Sequence edits in a nanobody designed against a CapF C-terminal domain-containing protein

The target was the capsular polysaccharide assembling protein CapF C-terminal domain-containing protein from a Deltaproteobacteria bacterium.

Target sequence: MRGVSVRPVQTFTDPRGVLEKLHPEPVLGEVYLVRVAPGASRGHHLHRRMGEWFTAISGRGVLGLFAPETGELEHLPLHGARVYVPPGVAHALFAEVGDAPWVVLACAEGGHDPEDVERVVVPGPGGEGW

Starting nanobody, numbered sequentially along the chain: QVQLVESGGGLVQAGGSLRLSCAVSGRTSSVRFVGWFRQAPGKEREFVATIYLGQDVTLYADSVKGRFTISRDTAKNMVFLQMNSLKIEDTALYYCAVIPSRRTLILRREDDYDYWGQGTQVTVSS

Backbone model:
Amino acid sequence: MRGVSVRPVQTFTDPRGVLEKLHPEPVLGEVYLVRVAPGASRGHHLHRRMGEWFTAISGRGVLGLFAPETGELEHLPLHGARVYVPPGVAHALFAEVGDAPWVVLACAEGGHDPEDVERVVVPGPGGEGW
Amino acid sequence: QVQLVESGGGLVQAGGSLRLSCAVSGRTSSVRFVGWFRQAPGKEREFVATIYLGQDVTLYADSVKGRFTISRDTAKNMVFLQMNSLKIEDTALYYCAVIPSRRTLILRREDDYDYWGQGTQVTVSS
């Protein structure tokens, strides 16, 4: 999808444990966690001016990406990856059904601007049927 | 595995309205999107509209925005295309088609639609 970037999460492992570099760039805006209940989704919006980085912390799920202008639709698991979502790409977090919430770190490129939020429903990864 | 039957085509005067129906049968639990495409004489088949069945997400070609509305029956298994303010340029054979796929998709691209109906003719006269 145009403007979306997928990069590996860099990890360092030794007998003491693991260090994971979830966001190795300067923080220019809001940093927050989204805890998505099993089987639920959150987000379903786009920004016209702001991009965001997403990376998974715990649990399982997919990041849904939808470009209304082109009709492109993609679902990314975020496992071991961090994803940049540019302005104009709608996104939502879909937690897998299970015992634990899906926890995702978000790093925005700017502060919150409620006028830069547009509601756009992102189609889910499947299983809804007729 | 999935069968599609279009209906509701016919002859209509420019400026008029027509509603197309798509009946979907077979393994309908795997169907995620139902779309409409059209083919005018001597032209390639083009995207018209698509709807995601789970949450009523819709997408339209620019040429039909504001005039056409895609919807689904609350009883399910039917998708409709309400066509208002019809133009002579809307004359075409209209097909419904479905996507059961779960991977990266381009909803405007006919190659991503796996099952197709036979089509219903819409003719707009002056």

The structures and binding effects described here are computed predictions, not measurements.

The first candidate carried Val57→Asn in the binder's CDR2, where valine had rested against target Phe66, Val121 and Pro123. In the modelled complex, this was an affinity-reducing change. No reliable bound structure emerged, but a polar amide was probably a poor match for this nonpolar patch. The starting design remained the parent sequence.

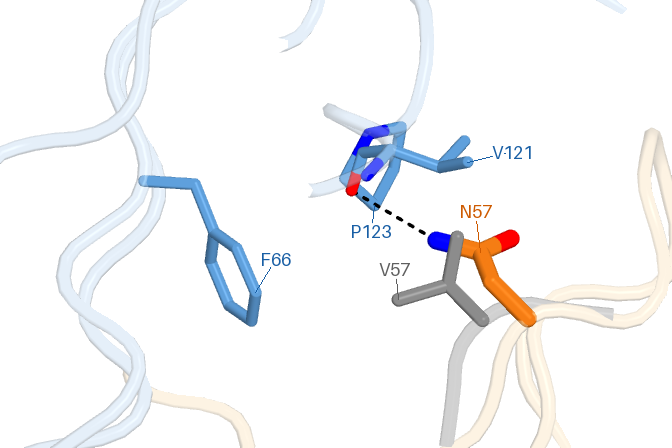
Binder Val57→Asn is shown beside target Phe66, Val121 and Pro123, with the old side chain gray, the new one orange and target residues blue. Throughout, dashed lines are the polar contacts of just the one model drawn; the text follows the consensus of the predictions, so the two can differ.

The edit Arg32→Leu replaced a CDR1 arginine that hydrogen-bonded to the backbone of target Gly124. Incorporating it was predicted to reduce affinity, and arginine was kept. The candidate's placement was uncertain, although the inability of a leucine side chain to donate that hydrogen bond offered a plausible explanation.

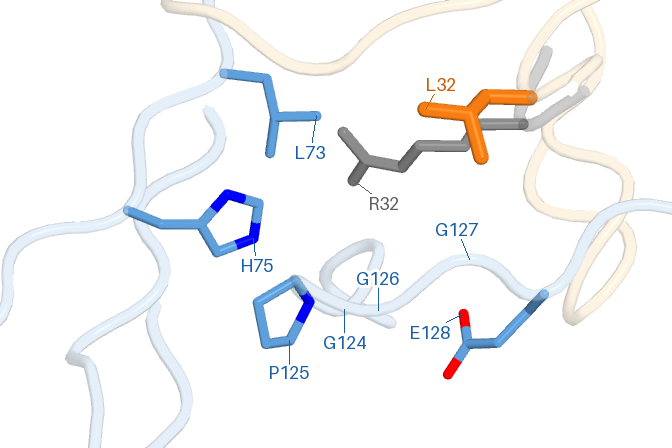
Binder Arg32→Leu is shown with target Leu73, His75 and Gly124 through Glu128.

Next door, Phe33→Tyr added a hydroxyl to a binder ring that lay against target Leu73 and Pro123. The edit was computed to be unfavorable for binding and was dropped. The complex could not be modelled with confidence; the hydroxyl may have been crowded, or left without a polar partner, between these hydrophobic residues.

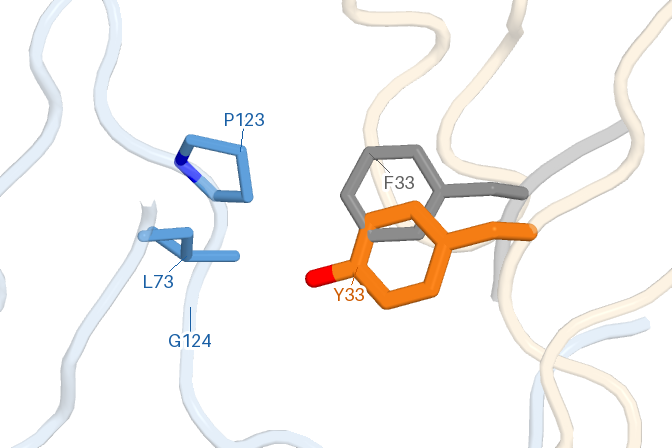
Binder Phe33→Tyr is shown with target Leu73, Pro123 and Gly124.

Another candidate combined Ser29→Lys + Val34→Ile + Leu53→Phe + Leu59→Ser. In the parent sequence, Ser29 grazed target Gly129, Val34 and Leu53 both contacted target Trp130, and Leu59 met target Pro68. Predicted binding fell far short of the parent's, and no dependable structure was obtained. Crowding around the tryptophan or loss of the proline contact could have contributed, but the edits were not separated. None was retained.

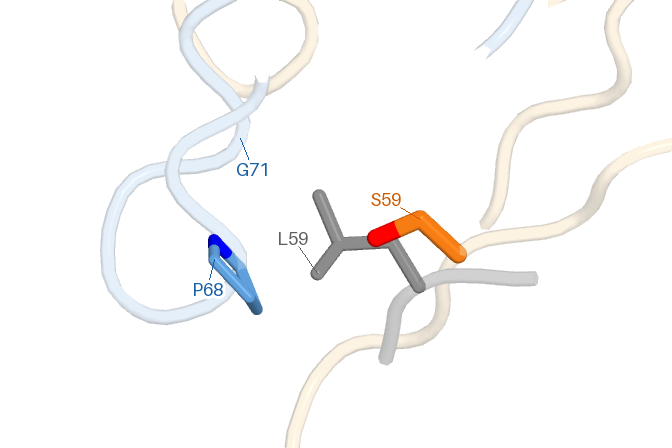
Binder Leu59→Ser is shown with target Pro68 and Gly71.

Leu53→Val shortened a CDR2 side chain that lay against target Trp130. Were the binder to take it on, the expected result would be an improvement in binding, and this candidate became the parent sequence. Valine kept the tryptophan contact, while binder Arg32 gained a contact with target Pro125 and binder Arg103 formed a main-chain hydrogen bond with target His75. The smaller residue may have let the surrounding interface settle more closely.

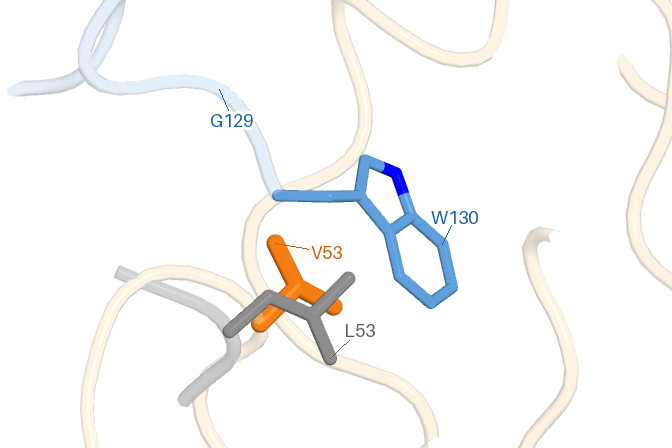
Binder Leu53→Val is shown with target Gly129 and Trp130.

Thr104→Leu + Leu107→Ile + Arg108→Lys altered CDR3. Thr104 had contacted target Glu74, Leu107 had lain against target Gly71 and paired with its backbone, and Arg108 had only brushed target Pro68 through Gly71. The combination was an affinity-reducing change in the model and was set aside. Leu104 and Ile107 preserved the earlier contacts, Ile107 also reached target Phe66, and Lys108 hydrogen-bonded to the backbone of target Glu69. These contacts did not explain the decline.

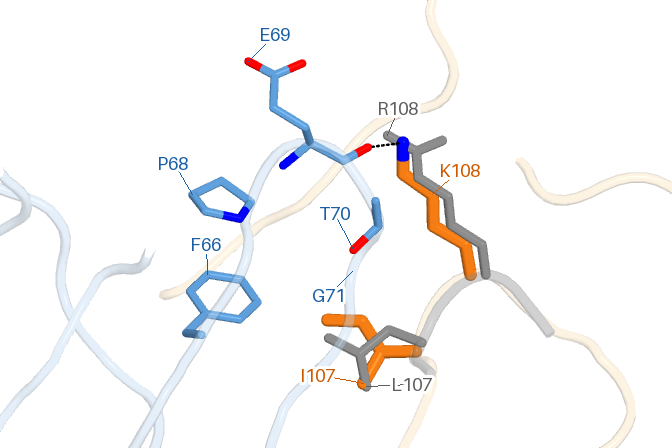
Binder Leu107→Ile + Arg108→Lys is shown with target Phe66 and Pro68 through Gly71.

Leu105→Tyr changed a CDR3 residue that leaned on Leu73, in a target strand, and shared a main-chain hydrogen bond with it. Incorporating tyrosine left predicted affinity about the same, so the parent sequence stood. Both interactions persisted. Binder Arg108 gained a hydrogen bond to the backbone of target Pro68, while binder Arg32 lost its hold on target Gly124 and Pro125, changes that may have offset each other.

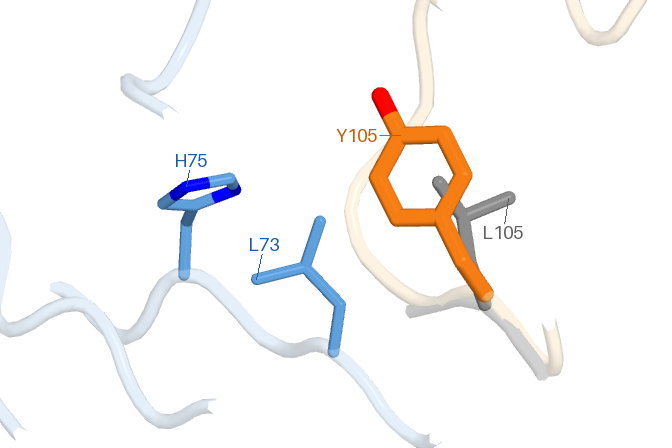
Binder Leu105→Tyr is shown with target Leu73 and His75.

The next candidate carried Arg32→Met + Tyr52→Leu + Leu59→Val. Binder Arg32 and Tyr52 had both hydrogen-bonded to the backbone of target Gly124. The arginine also contacted target Pro125 and Gly126, the tyrosine met target Pro123 and hydrogen-bonded to Glu128, and Leu59 skimmed target Pro68 and Gly71. The set was predicted to be strongly unfavorable for binding and was discarded. Its bound arrangement was unresolved, but removing both polar side chains from this target loop was a possible cause.

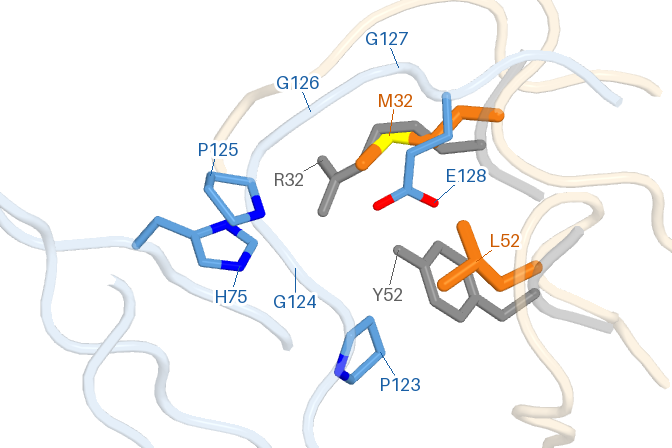
Binder Arg32→Met + Tyr52→Leu is shown with target His75 and Pro123 through Glu128.

Tyr52→Asn alone replaced the CDR2 tyrosine that engaged target Pro123, Gly124 and Glu128. This candidate's computed binding roughly paralleled that of the parent sequence, which was kept. Asn52 made only glancing contact with Pro123, and binder Val57 lost target Phe66. However, binder Gln55 took up a hydrogen bond to the Gly124 backbone, and binder Val31 and Arg72 engaged target Trp130, perhaps compensating for the missing ring.

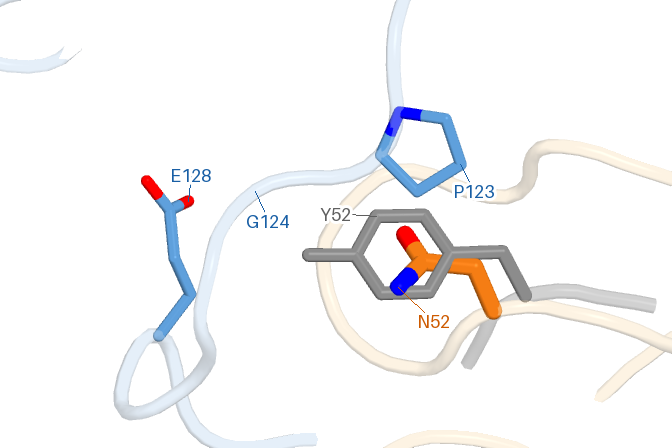
Binder Tyr52→Asn is shown with target Pro123, Gly124 and Glu128.

Pro100→Leu + Thr104→Phe + Ile106→Arg fell within CDR3. Pro100 had no persistent target contact, Thr104 touched target Glu74, and Ile106 lightly brushed target Thr70 through Glu72. Were the binder to adopt all three, the predicted result would be a large improvement in binding, and they entered the parent sequence. Phe104 lay across target Glu72 and Glu74, Leu100 made no steady contact, and Arg106 only grazed target Gly71. Binder Arg108 gained a hydrogen bond to the backbone of target Pro68. Broader coverage of the strand by the ring may have helped, as might a reshaped loop or added positive charge near the glutamates, but no edit was tested alone.

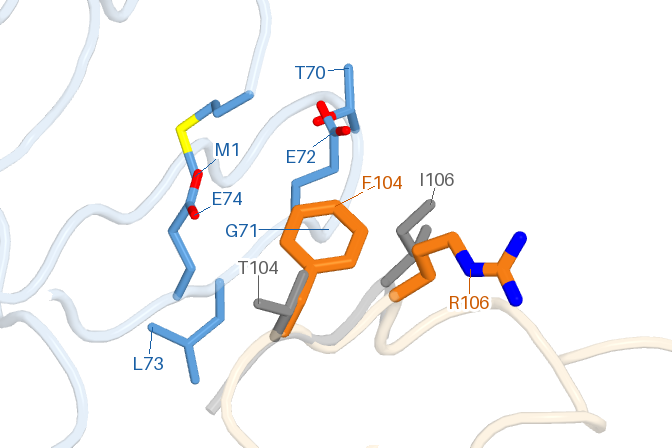
Binder Thr104→Phe + Ile106→Arg is shown with target Met1 and Thr70 through Glu74.

Phe33→Leu + Tyr52→Phe + Leu59→Phe came next. Phe33 had contacted target Leu73 and Pro123, Tyr52 had engaged target Pro123, Gly124 and Glu128, and Leu59 had rested on target Phe66 and Pro68. For the modelled complex this was an affinity-reducing change, and it was not carried forward. Leu33 had no stable contact, Phe52 met Leu73 and Pro123 without the tyrosine's hydrogen bonds, and Phe59 kept only Phe66, which binder Val57 no longer reached. Disturbed hydrophobic packing may have outweighed gains elsewhere, such as a hydrogen bond from binder Gln55 to Gly124.

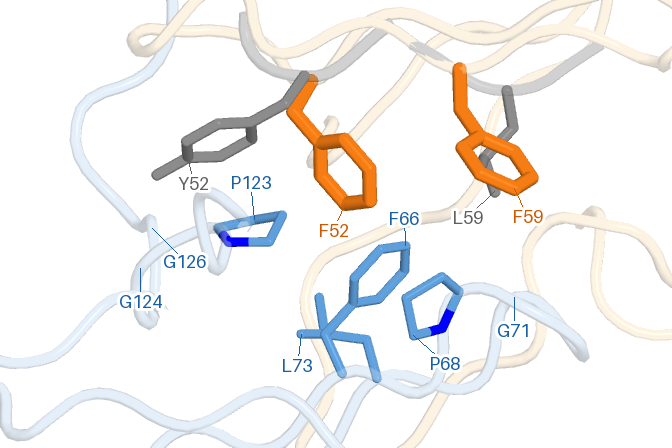
Binder Tyr52→Phe + Leu59→Phe is shown with target residues including Phe66, Pro68, Leu73 and Pro123.

Tyr52→Leu, now on its own, removed the ring on target Pro123 and the hydroxyl that bonded to target Gly124 and Glu128. Incorporating it was expected to reduce affinity, and tyrosine stayed. Leu52 retained only the proline contact, and binder Val57 lost target Phe66, although binder Val31 and Arg108 gained contacts. Unlike the asparagine candidate, which came from an earlier parent, this one acquired no substitute hydrogen bond to Gly124, possibly accounting for the difference.

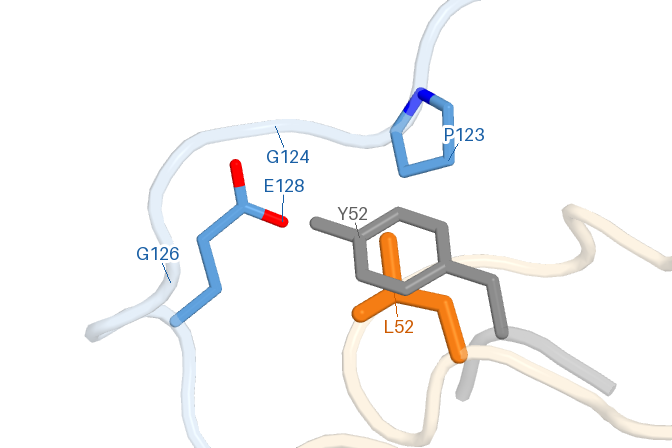
Binder Tyr52→Leu is shown with target Pro123, Gly124, Gly126 and Glu128.

Leu105→Arg placed a charge where the binder lay against target Leu73 and paired with its backbone. The edit was predicted to be unfavorable for binding and was not kept. Arg105 preserved both interactions, and binder Val31 and Arg108 gained contacts with target Trp130 and Thr70, respectively. The contacts thus gave no clear reason, though a charged group may have suited Leu73 less well than leucine or tyrosine did.

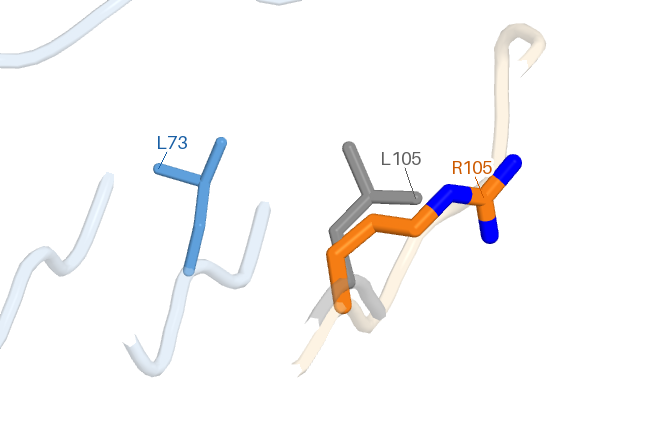
Binder Leu105→Arg is shown with target Leu73.

A further candidate joined Tyr52→Phe + Ser101→Pro + Leu105→Tyr + Asp112→Gly. Tyr52 had engaged target Pro123, Gly124 and Glu128, Ser101 had grazed target Gly126, Leu105 had paired with target Leu73, and Asp112 had no lasting contact. Its modelled binding outperformed that of the parent sequence, which it replaced. Phe52 rested on Pro123 and Glu128, Tyr105 kept the Leu73 interactions, and neither Pro101 nor Gly112 steadily touched the target. Binder Arg108 gained contacts with target Thr70 and Gly71, while binder Arg103 lost its main-chain bond to target His75. An altered CDR3 shape or the removal of a negative charge against an acidic site may have helped, but individual contributions remained unknown.

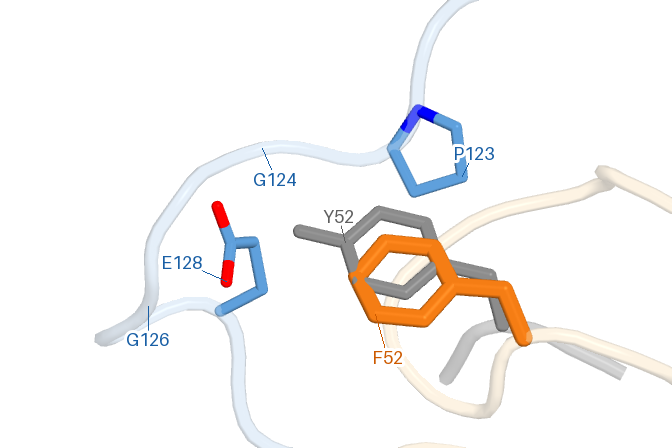
Binder Tyr52→Phe is shown with target Pro123, Gly124, Gly126 and Glu128.

Val31→Leu + Phe52→Ala + Gly54→Leu + Tyr105→Arg spanned all three CDRs. Val31 had contacted target Trp130, Phe52 had covered target Pro123 and Glu128, Gly54 had skimmed target Glu128 and Gly129, and Tyr105 had paired with target Leu73. Were the binder to take on these edits, the predicted result would be a large loss of binding, so the parent sequence was retained. Ala52 had no steady contact, and Leu31 and Leu54 made only marginal ones. Binder Thr28 and Thr74 lost Trp130, and binder Arg32 lost its bond to target Gly124. Arg105 kept Leu73 and, like binder Arg103, bonded to target His75, but this apparently could not offset the losses along the target's C-terminal loop.

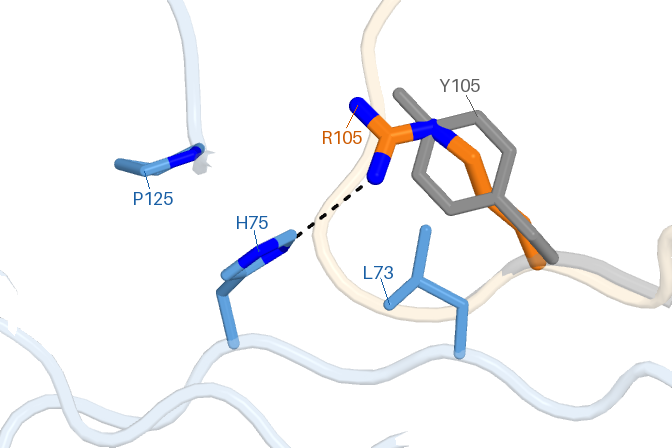
Binder Tyr105→Arg is shown with target Leu73, His75 and Pro125.

The best design overall carried Tyr52→Phe + Leu53→Val + Pro100→Leu + Ser101→Pro + Thr104→Phe + Leu105→Tyr + Ile106→Arg + Asp112→Gly. It was predicted to bind far better than the starting nanobody, with a confidently modelled interface.

Final sequence: QVQLVESGGGLVQAGGSLRLSCAVSGRTSSVRFVGWFRQAPGKEREFVATIFVGQDVTLYADSVKGRFTISRDTAKNMVFLQMNSLKIEDTALYYCAVILPRRFYRLRREDGYDYWGQGTQVTVSS

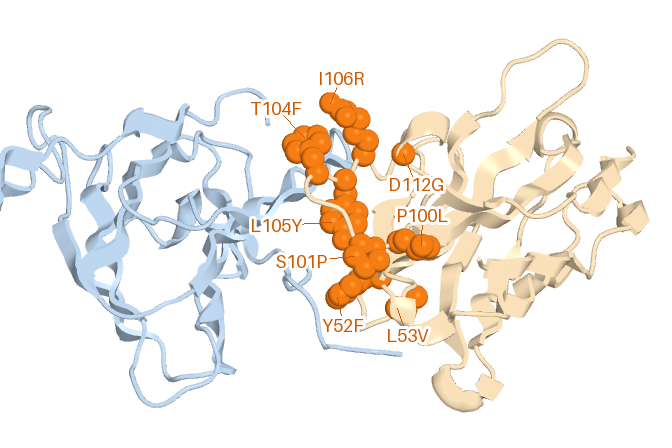
The whole final complex is shown with the target pale blue, the binder pale orange and side chains that differ from the start as orange spheres.

Taken together, the predictions favored nonpolar coverage of target Phe66, Pro68, Leu73, Val121 and Pro123 by binder Phe33, Val57 and Leu59. Target Trp130 was surrounded by binder valines 24, 31, 34, 53 and 79, along with Thr28, Thr74 and Asn77, and valine was preferred to leucine at 53. Arginine suited binder position 32, where it bonded to the target Gly124 backbone and formed a salt bridge with target Glu128. Binder position 52 was aromatic in every parent sequence, although asparagine was tolerated.

In CDR3, the favored design paired the backbones of residues 105 and 107 with target Leu73 and Gly71, with leucine or tyrosine acceptable at 105, and used Arg108 to bond to the backbones of target Pro68 and Glu69. Its Phe104 covered target Met1, Glu72 and Glu74, though that edit was supported only as part of a group. The predictions argued against added polarity at binder positions 33 and 57, leucine at 32 or 52, and arginine at 105, and more tentatively against bulkier side chains around target Trp130.